Nanobody design against a DUF493 domain-containing protein

The target is a DUF493 domain-containing protein from Succinivibrionaceae.

Target sequence: MTTIFEDNKQDKNQPGFKDLMQFPAVVDFRIIIDALEEDGLNKLKAEMNKLTNGQCMEVKGEPRVSSNGKYVSYTLPARVGSAELLKSVYKAVGALPFVKHIL

Starting nanobody, numbered sequentially rather than by an antibody scheme: QVQLVESGGGLVQAGGSLRLSCAASESLSSILLMGWFRQAPGPEREFVATIVPRAGSTYYRNSVKGRFTISRDNAKNTVYLQMNNMKPEDTAVYYCAALAPDYDDPPELKDYWGQGTQVTVSS

In silico complex, binder last:
């Protein structure tokens, strides 16, 4: 039986972007959803507000519709209080059935 | 997976200039943050400069402000670091980095790193 723990060495001195970001931060999330989803933007805002404890802001700029009309792209700003929450937004929003991409 | 390829490193005399390039395998619009880190022998890797590719806003380590400029070319999916008035303390391996989601289901936000390019400043 091979070990299920691959490496216990840690890179103690290798900072990344999580160490640079200062929180709270407003992030402009770009989210592409099925254009035919009934009430899709409001469903998206509701999920974002649930994740961010009411810190989702109004859509920024004009929505962009794909050339074939199947998808719509929104820029949805939200204040996030931590790197952990930022990562959770990507995972939770990206898992919604009507969401094609979160960028 | 975002892949990053650095170029432009080399040997330069103090007071000289170099321009680093980092080509991304994906549109810069898919990247939340992009930037440069460096690591000299011994000390930990340190932040140099970052850019928000969608907005163009930038942030710099204090010791490089006024000497280094980060910029982007969205059409080429490339970020640049123009390094002017270089000093021996700028000697390091420079790493391009990006913060971007992966393609897993569900997606995860991850750091992506280039292989690094050596910059050596001689006196």
């Amino acid at each position: 039986m091979t070990t299920i723990f691959e490496d216990n060495k840690q890179d103690k001195n290798q900072p990344g972007f999580k160490d640079l970001m200062q929180f709270p931060a407003v992030v402009d999330f770009r989210i592409i959803i099925d254009a035919l989803e009934e009430d899709g933007l409001n469903k998206l805002k509701a999920e974002m507000n649930k994740l961010t404890n009411g810190q989702c802001m109004e859509v920024k700029g004009e929505p962009r519709v794909s050339s074939n009309g199947k998808y719509v792209s929104y820029t949805l700003p939200a204040r996030v209080g931590s790197a952990e929450l930022l990562k959770s937004v990507y995972k939770a929003v990206g898992a919604l059935p009507f969401v094609k991409h979160i960028l | 997976q975002v892949q990053l390829v650095e170029s432009g490193g080399g040997l330069v005399q103090a007071g000289g200039s170099l321009r680093l390039s980092c080509a991304a395998s994906e549109s810069l619009s898919s990247i939340l943050l992009m930037g440069w880190f460096r690591q000299a022998p011994g000390p930990e890797r340190e932040f140099v400069a970052t850019i928000v590719p969608r907005a163009g806003s930038t942030y710099y380590r204090n010791s490089v402000k006024g000497r280094f400029t980060i910029s982007r070319d969205n059409a080429k999916n490339t970020v640049y670091l123009q390094m002017n008035n270089m000093k021996p303390e700028d000697t390091a391996v420079y790493y391009c980095a990006a913060l971007a989601p992966d393609y897993d289901d569900p997606p995860e936000l991850k750091d992506y790193w280039g292989q690094g390019t050596q910059v050596t400043v001689s006196s």

All structures and outcomes here are computed predictions, plausible but untested by experiment.

1. The first mutant combines p.Ala98Ser and p.Leu99Pro in CDR3, and predicted binding is greatly reduced relative to its parent, the starting nanobody. Binder Leu99 lies against target Phe17. Proline keeps that contact and adds target Phe5, but the pose moves and framework Phe37 loses target Gly16 and Phe17. Proline may distort the base of the loop, although the serine could also contribute.

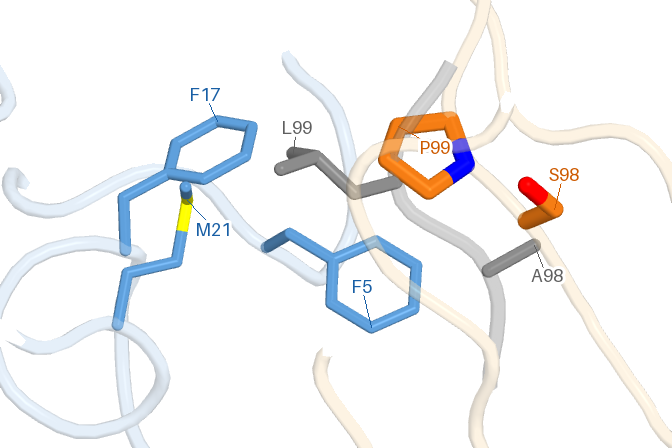
Mutations p.Ala98Ser and p.Leu99Pro, with old side chains in gray, new ones in orange, and target Phe5, Phe17 and Met21 in blue. Only one of the repeated predictions is pictured each time, with dashes for its possible hydrogen bonds; the text counts only contacts that most of the models share.

2. Pairing p.Ser30Arg in CDR1 with p.Pro106Gly in CDR3 sharply reduces predicted binding. Arginine, like serine, only grazes target Leu103, while glycine gives up the proline's contact with target Lys91, and the nanobody repositions. A looser CDR3 or added positive charge near target Arg30 could be responsible.

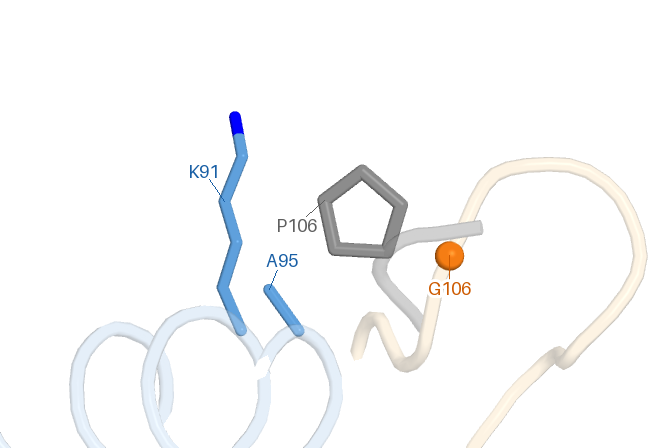
Mutation p.Pro106Gly with target Lys91 and Ala95.

3. With p.Ser29Glu in CDR1, predicted binding is essentially unchanged, and the parent stays. The serine skims target Arg30 and Leu103, whereas the longer, negatively charged glutamate forms a salt bridge with that arginine. The cost of stripping water from both charges may offset their attraction.

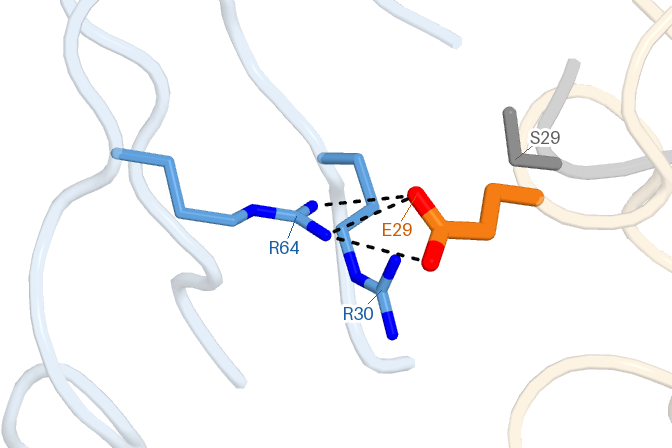
Mutation p.Ser29Glu with target Arg30 and Arg64.

4. The mutant carrying p.Ser30Ala in CDR1 and p.Pro101Leu in CDR3 shows reduced predicted binding. Binder position 30 remains marginal. Binder Pro101 rests on target Tyr90 and Leu103, but leucine keeps only the tyrosine, and in the altered pose CDR3 also loses target Lys91 and Gly94. The proline ring may help shape the loop for this surface.

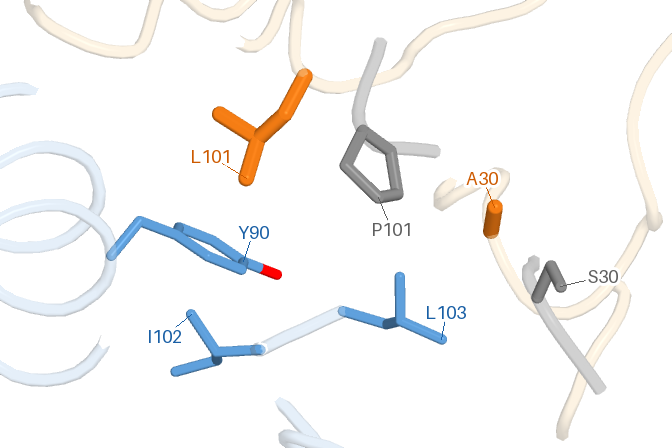
Mutations p.Ser30Ala and p.Pro101Leu with target Tyr90, Ile102 and Leu103.

5. On its own, p.Arg54Gln in CDR2 greatly reduces predicted binding. Binder Arg54 hydrogen-bonds to the backbone of target Asp28 and Leu103, despite sitting near the like charge of target Arg30. The glutamine mutant cannot be placed reliably on the target. Arginine's reach and multiple hydrogen-bond donors appear to be worth more than any repulsion costs.

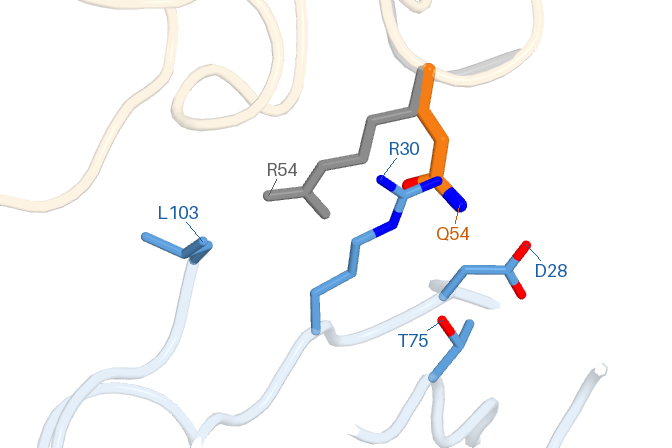
Mutation p.Arg54Gln laid onto the parent's pose, with target Asp28, Arg30 and Leu103.

6. After p.Leu33Phe in CDR1, predicted binding is much reduced. The leucine contacts target Phe17 and Met21, and phenylalanine keeps both while adding target Ala25 and Val27. These extra contacts do not explain the loss, but the pose changes, suggesting that the ring fits only by displacing the nanobody.

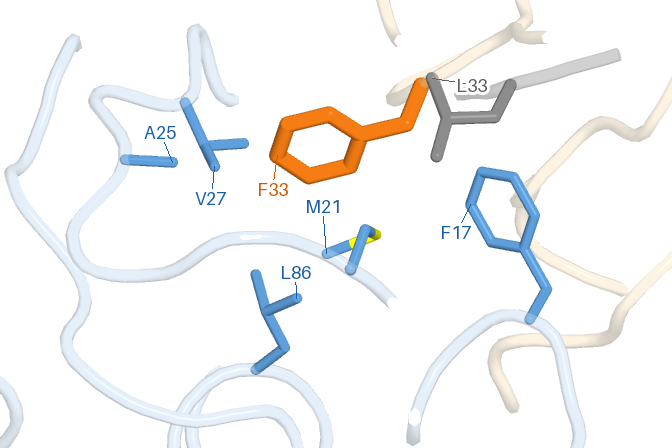
Mutation p.Leu33Phe with target Phe17, Met21, Ala25 and Val27.

7. The CDR3 mutation p.Leu109Ile strongly reduces predicted binding. The leucine sits against Leu86, Lys87 and Tyr90 on a target helix, and the mutant has no dependable bound arrangement. Isoleucine is the same size but branches nearer the backbone, which may suit this spot poorly.

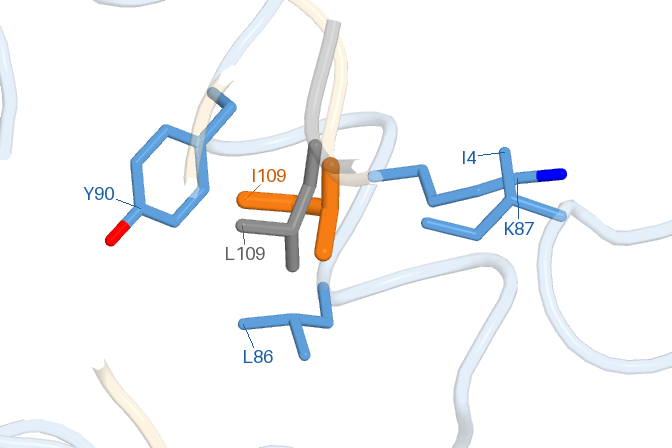
Mutation p.Leu109Ile with target Leu86, Lys87 and Tyr90.

8. Together, p.Leu32Thr in CDR1 and p.Arg54Tyr in CDR2 leave predicted binding greatly reduced. Threonine loses the leucine's hydrophobic contacts with target Val27 and Leu86. In a shifted pose, tyrosine leans on target Arg30 but lacks the backbone hydrogen bonds made by binder Arg54. Either loss could account for the result.

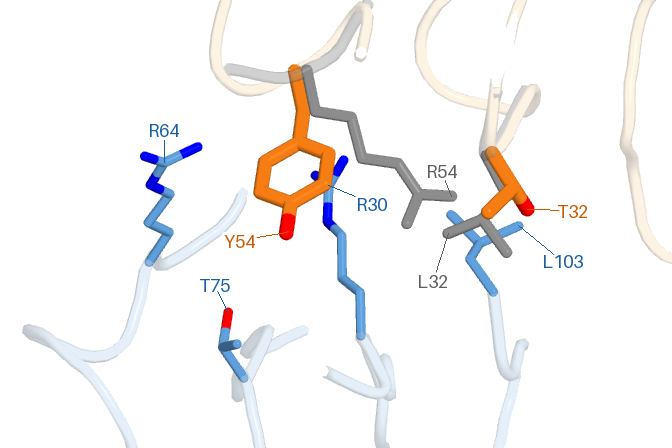
Mutations p.Leu32Thr and p.Arg54Tyr, with the parent laid onto the new pose, beside target Arg30, Arg64 and Leu103.

9. Two CDR1 mutations, p.Ser29Ala and p.Met34Ser, bring a large reduction in predicted binding. The original residues make only glancing contacts, serine with target Arg30 and Leu103 and methionine with target Phe17, yet the mutant's placement becomes uncertain. The contacts offer little explanation; a small polar residue at 34 may support the nanobody's own fold less well.

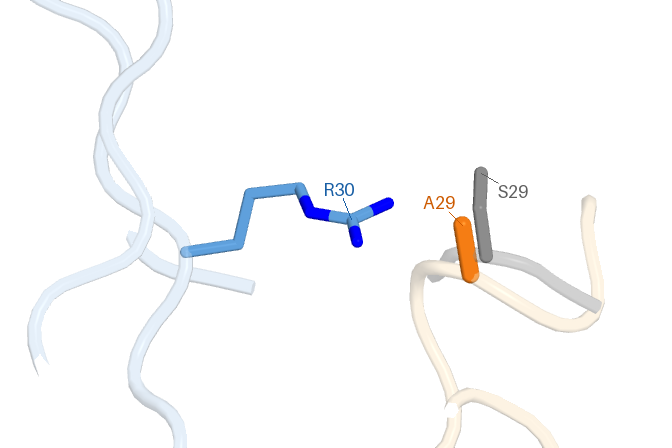
Mutation p.Ser29Ala with target Arg30.

10. When CDR3 receives p.Pro106Phe and p.Asp111Val, predicted binding is reduced. Binder position 106 trades target Lys91 for Gly94, and valine settles against target Phe17, which the aspartate only brushed. The pose also moves. Losing proline's rigidity may outweigh the new hydrophobic contact, but the two effects cannot be separated.

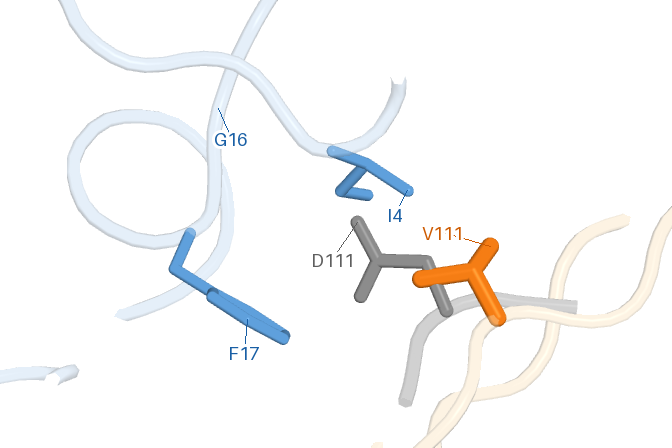
Mutation p.Asp111Val with target Ile4, Gly16 and Phe17.

11. Combining p.Leu32Trp in CDR1 with p.Arg54Tyr in CDR2 severely reduces predicted binding. No trustworthy pose emerges. Tryptophan may be too bulky for the leucine's place by target Val27 and Leu86, and tyrosine is unlikely to reproduce arginine's hydrogen bonds to the target backbone.

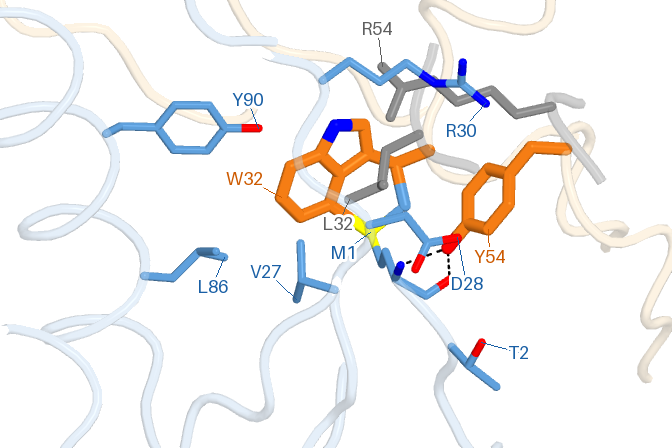
Mutations p.Leu32Trp and p.Arg54Tyr with target Val27, Asp28, Arg30 and Leu86.

12. For p.Leu32Met in CDR1 with p.Leu99Pro in CDR3, predicted binding is greatly reduced. The parent's leucines cover target Val27, Leu86 and Phe17, while the mutant's contacts cannot be assigned with confidence. Both mutants containing binder Pro99 fare badly, which casts suspicion on the proline without clearing the methionine.

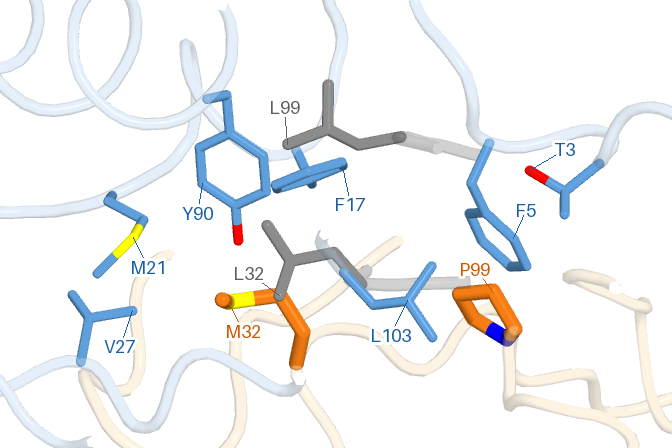
Mutations p.Leu32Met and p.Leu99Pro with target Phe17, Val27 and Tyr90.

13. The CDR1 mutation p.Met34Val leaves predicted binding about the same, so the starting nanobody is still the parent. Both side chains scarcely reach target Phe17. Binder Arg54 no longer sits close to target Arg30, with no evident benefit. Binder position 34 appears to tolerate a smaller residue that remains hydrophobic.

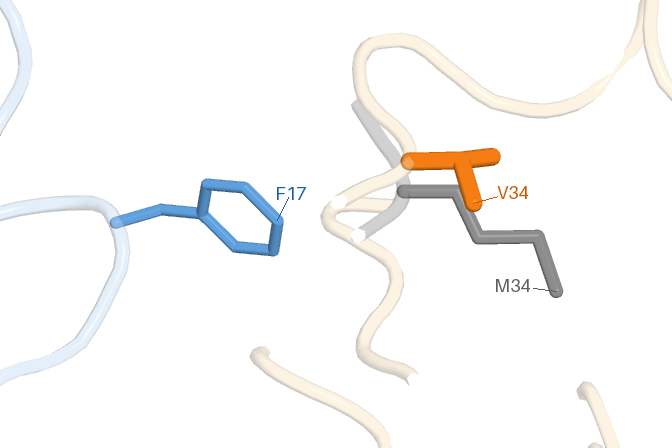
Mutation p.Met34Val with target Phe17.

14. With p.Ser29Glu in CDR1 and p.Val52Leu in CDR2, predicted binding is improved, and this mutant becomes the parent. Glutamate again pairs with target Arg30, and leucine reaches target Met21, where valine had no lasting contact. As the pose adjusts, binder Phe37 gains target Pro15 and binder Tyr59 gains target Gln22, while binder Leu33 and Phe37 leave target Phe17. Since the glutamate alone was neutral, the longer hydrophobic side chain at 52 probably matters, by itself or together with the salt bridge.

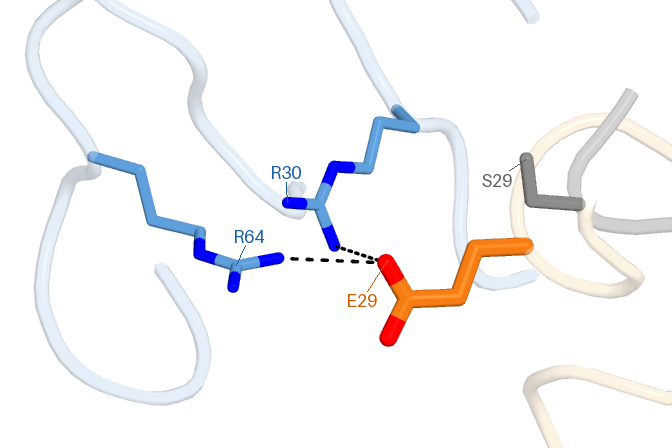
Mutation p.Ser29Glu with target Arg30 and Arg64.

15. Adding p.Ser30Asn in CDR1 and p.Pro107Gly in CDR3 improves predicted binding, and both are carried forward. Asparagine hydrogen-bonds to target Arg30, whereas serine only brushed target Leu103. Glycine loosens the proline's contact with target Gly94, and neighboring CDR3 prolines lose contacts with target Tyr90, Lys91 and Ala95. The new hydrogen bond is a plausible cause, though added loop freedom could also help.

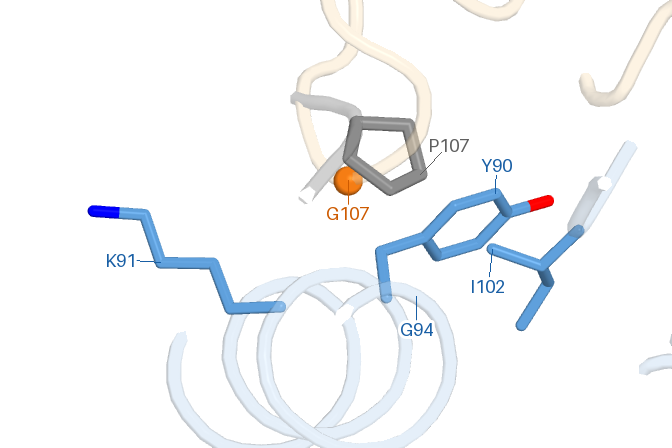
Mutation p.Pro107Gly with target Tyr90, Lys91 and Gly94.

16. The single CDR3 mutation p.Asp111Leu gives improved predicted binding and a new parent. The aspartate hydrogen-bonds to target Thr3 and the backbone of target Ile4; leucine instead lies against target Pro15. Binder Trp113 gains a hydrogen bond to target Gln14, and binder Leu33 takes up target Leu20 as binder Phe47 releases it. Nonpolar contact here may be worth more than polar bonds to a potentially mobile chain end.

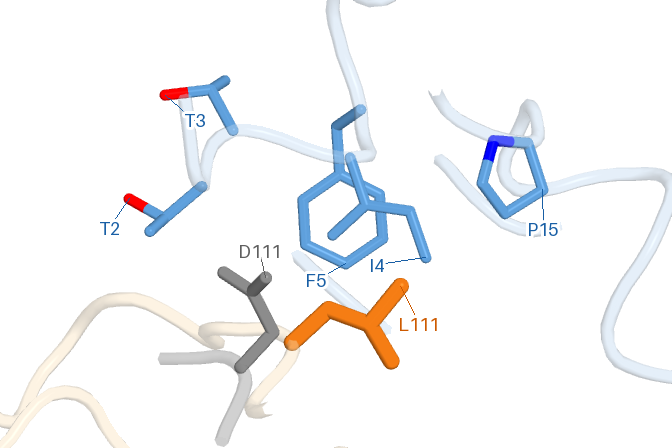
Mutation p.Asp111Leu with target Thr3, Ile4 and Pro15.

17. Introducing p.Ala55Val in CDR2 and p.Leu109Ile in CDR3 reduces predicted binding, and neither is kept. Valine makes firmer contact than alanine, against target Val27 and Asp28, and isoleucine retains target Tyr90 while adding Phe17. However, binder Asn30 and Arg54 lose some packing, and binder Trp113 loses its hydrogen bond to target Gln14. Isoleucine's effect in mutant 7 makes it the likelier cause, although the parent differs.

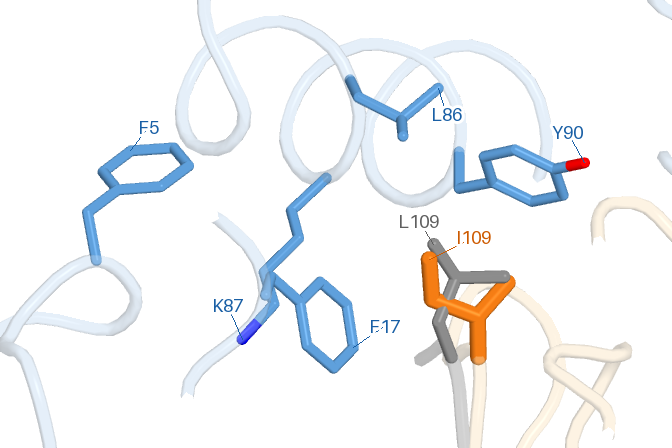
Mutation p.Leu109Ile with target Phe17, Leu86 and Tyr90.

18. Following p.Tyr59Leu in CDR2, predicted binding is effectively unchanged, and the parent keeps its tyrosine. The ring spans target Leu20, Met21 and Gln22, and leucine retains the latter two. An aliphatic side chain therefore seems sufficient at this position.

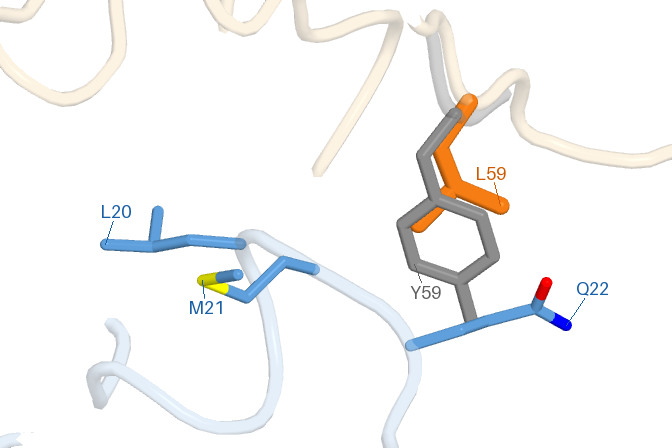
Mutation p.Tyr59Leu with target Leu20, Met21 and Gln22.

19. The mutant with p.Leu32Gly in CDR1 and p.Arg54His in CDR2 has greatly reduced predicted binding. Glycine removes the side chain that meets target Leu86 and Tyr90. Histidine stays against target Arg30 but makes none of the binder arginine's backbone hydrogen bonds. In the rearranged complex, binder Asn30 loses its hydrogen bond and binder Leu52 leaves target Met21, so the disruption appears to spread beyond the mutated sites.

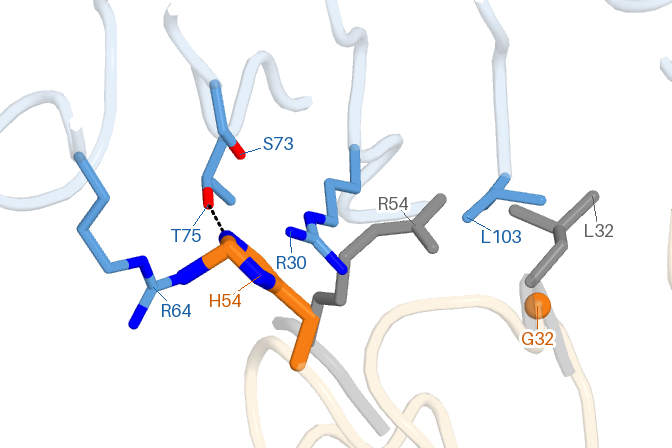
Mutations p.Leu32Gly and p.Arg54His, with the parent laid onto the new pose, beside target Arg30, Arg64 and Leu103.

The best design overall is mutant 16, which carries p.Ser29Glu, p.Ser30Asn, p.Val52Leu, p.Pro107Gly and p.Asp111Leu. Its predicted binding is greatly improved over the start, and its interface is modelled with confidence.

Final sequence: QVQLVESGGGLVQAGGSLRLSCAASESLENILLMGWFRQAPGPEREFVATILPRAGSTYYRNSVKGRFTISRDNAKNTVYLQMNNMKPEDTAVYYCAALAPDYDDPGELKLYWGQGTQVTVSS

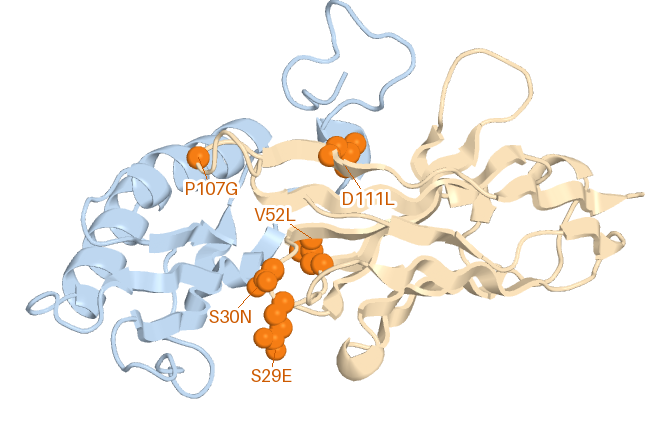
The whole final complex, with the target pale blue, the nanobody pale orange and the side chains that differ from the start as orange spheres.

Around target Asp28, Arg30 and Leu103, the predictions favor a polar network. Binder Arg54 is its best-supported member: it hydrogen-bonds to the target backbone, and every mutant lacking it fares much worse. Binder Asn30 adds a hydrogen bond to target Arg30, and binder Glu29 forms salt bridges with target Arg30 and Arg64, though neither is shown to help alone.

Elsewhere the predictions mostly favor medium-sized hydrophobic side chains. Binder leucines at 33, 52, 99 and 111 cover target Pro15, Phe17, Leu20 and Met21, supported by framework Phe37 and Trp113 and by tyrosine or leucine at binder position 59. Binder Leu32 and Leu109 meet the target helix at Leu86 and Tyr90, while binder Glu108 pairs with target Lys91.

The clearest binder changes to avoid, each predicted to be harmful alone, are glutamine at 54, phenylalanine at 33 and isoleucine at 109. Replacing Leu32, Pro101 or Pro106, or introducing Pro99 or Ser34, also looks unfavorable, but only on the evidence of paired mutations. Added bulk and extra contacts are no guarantee of improvement, and the predictions favor additions that leave the backbone hydrogen bonds of binder Arg54 intact.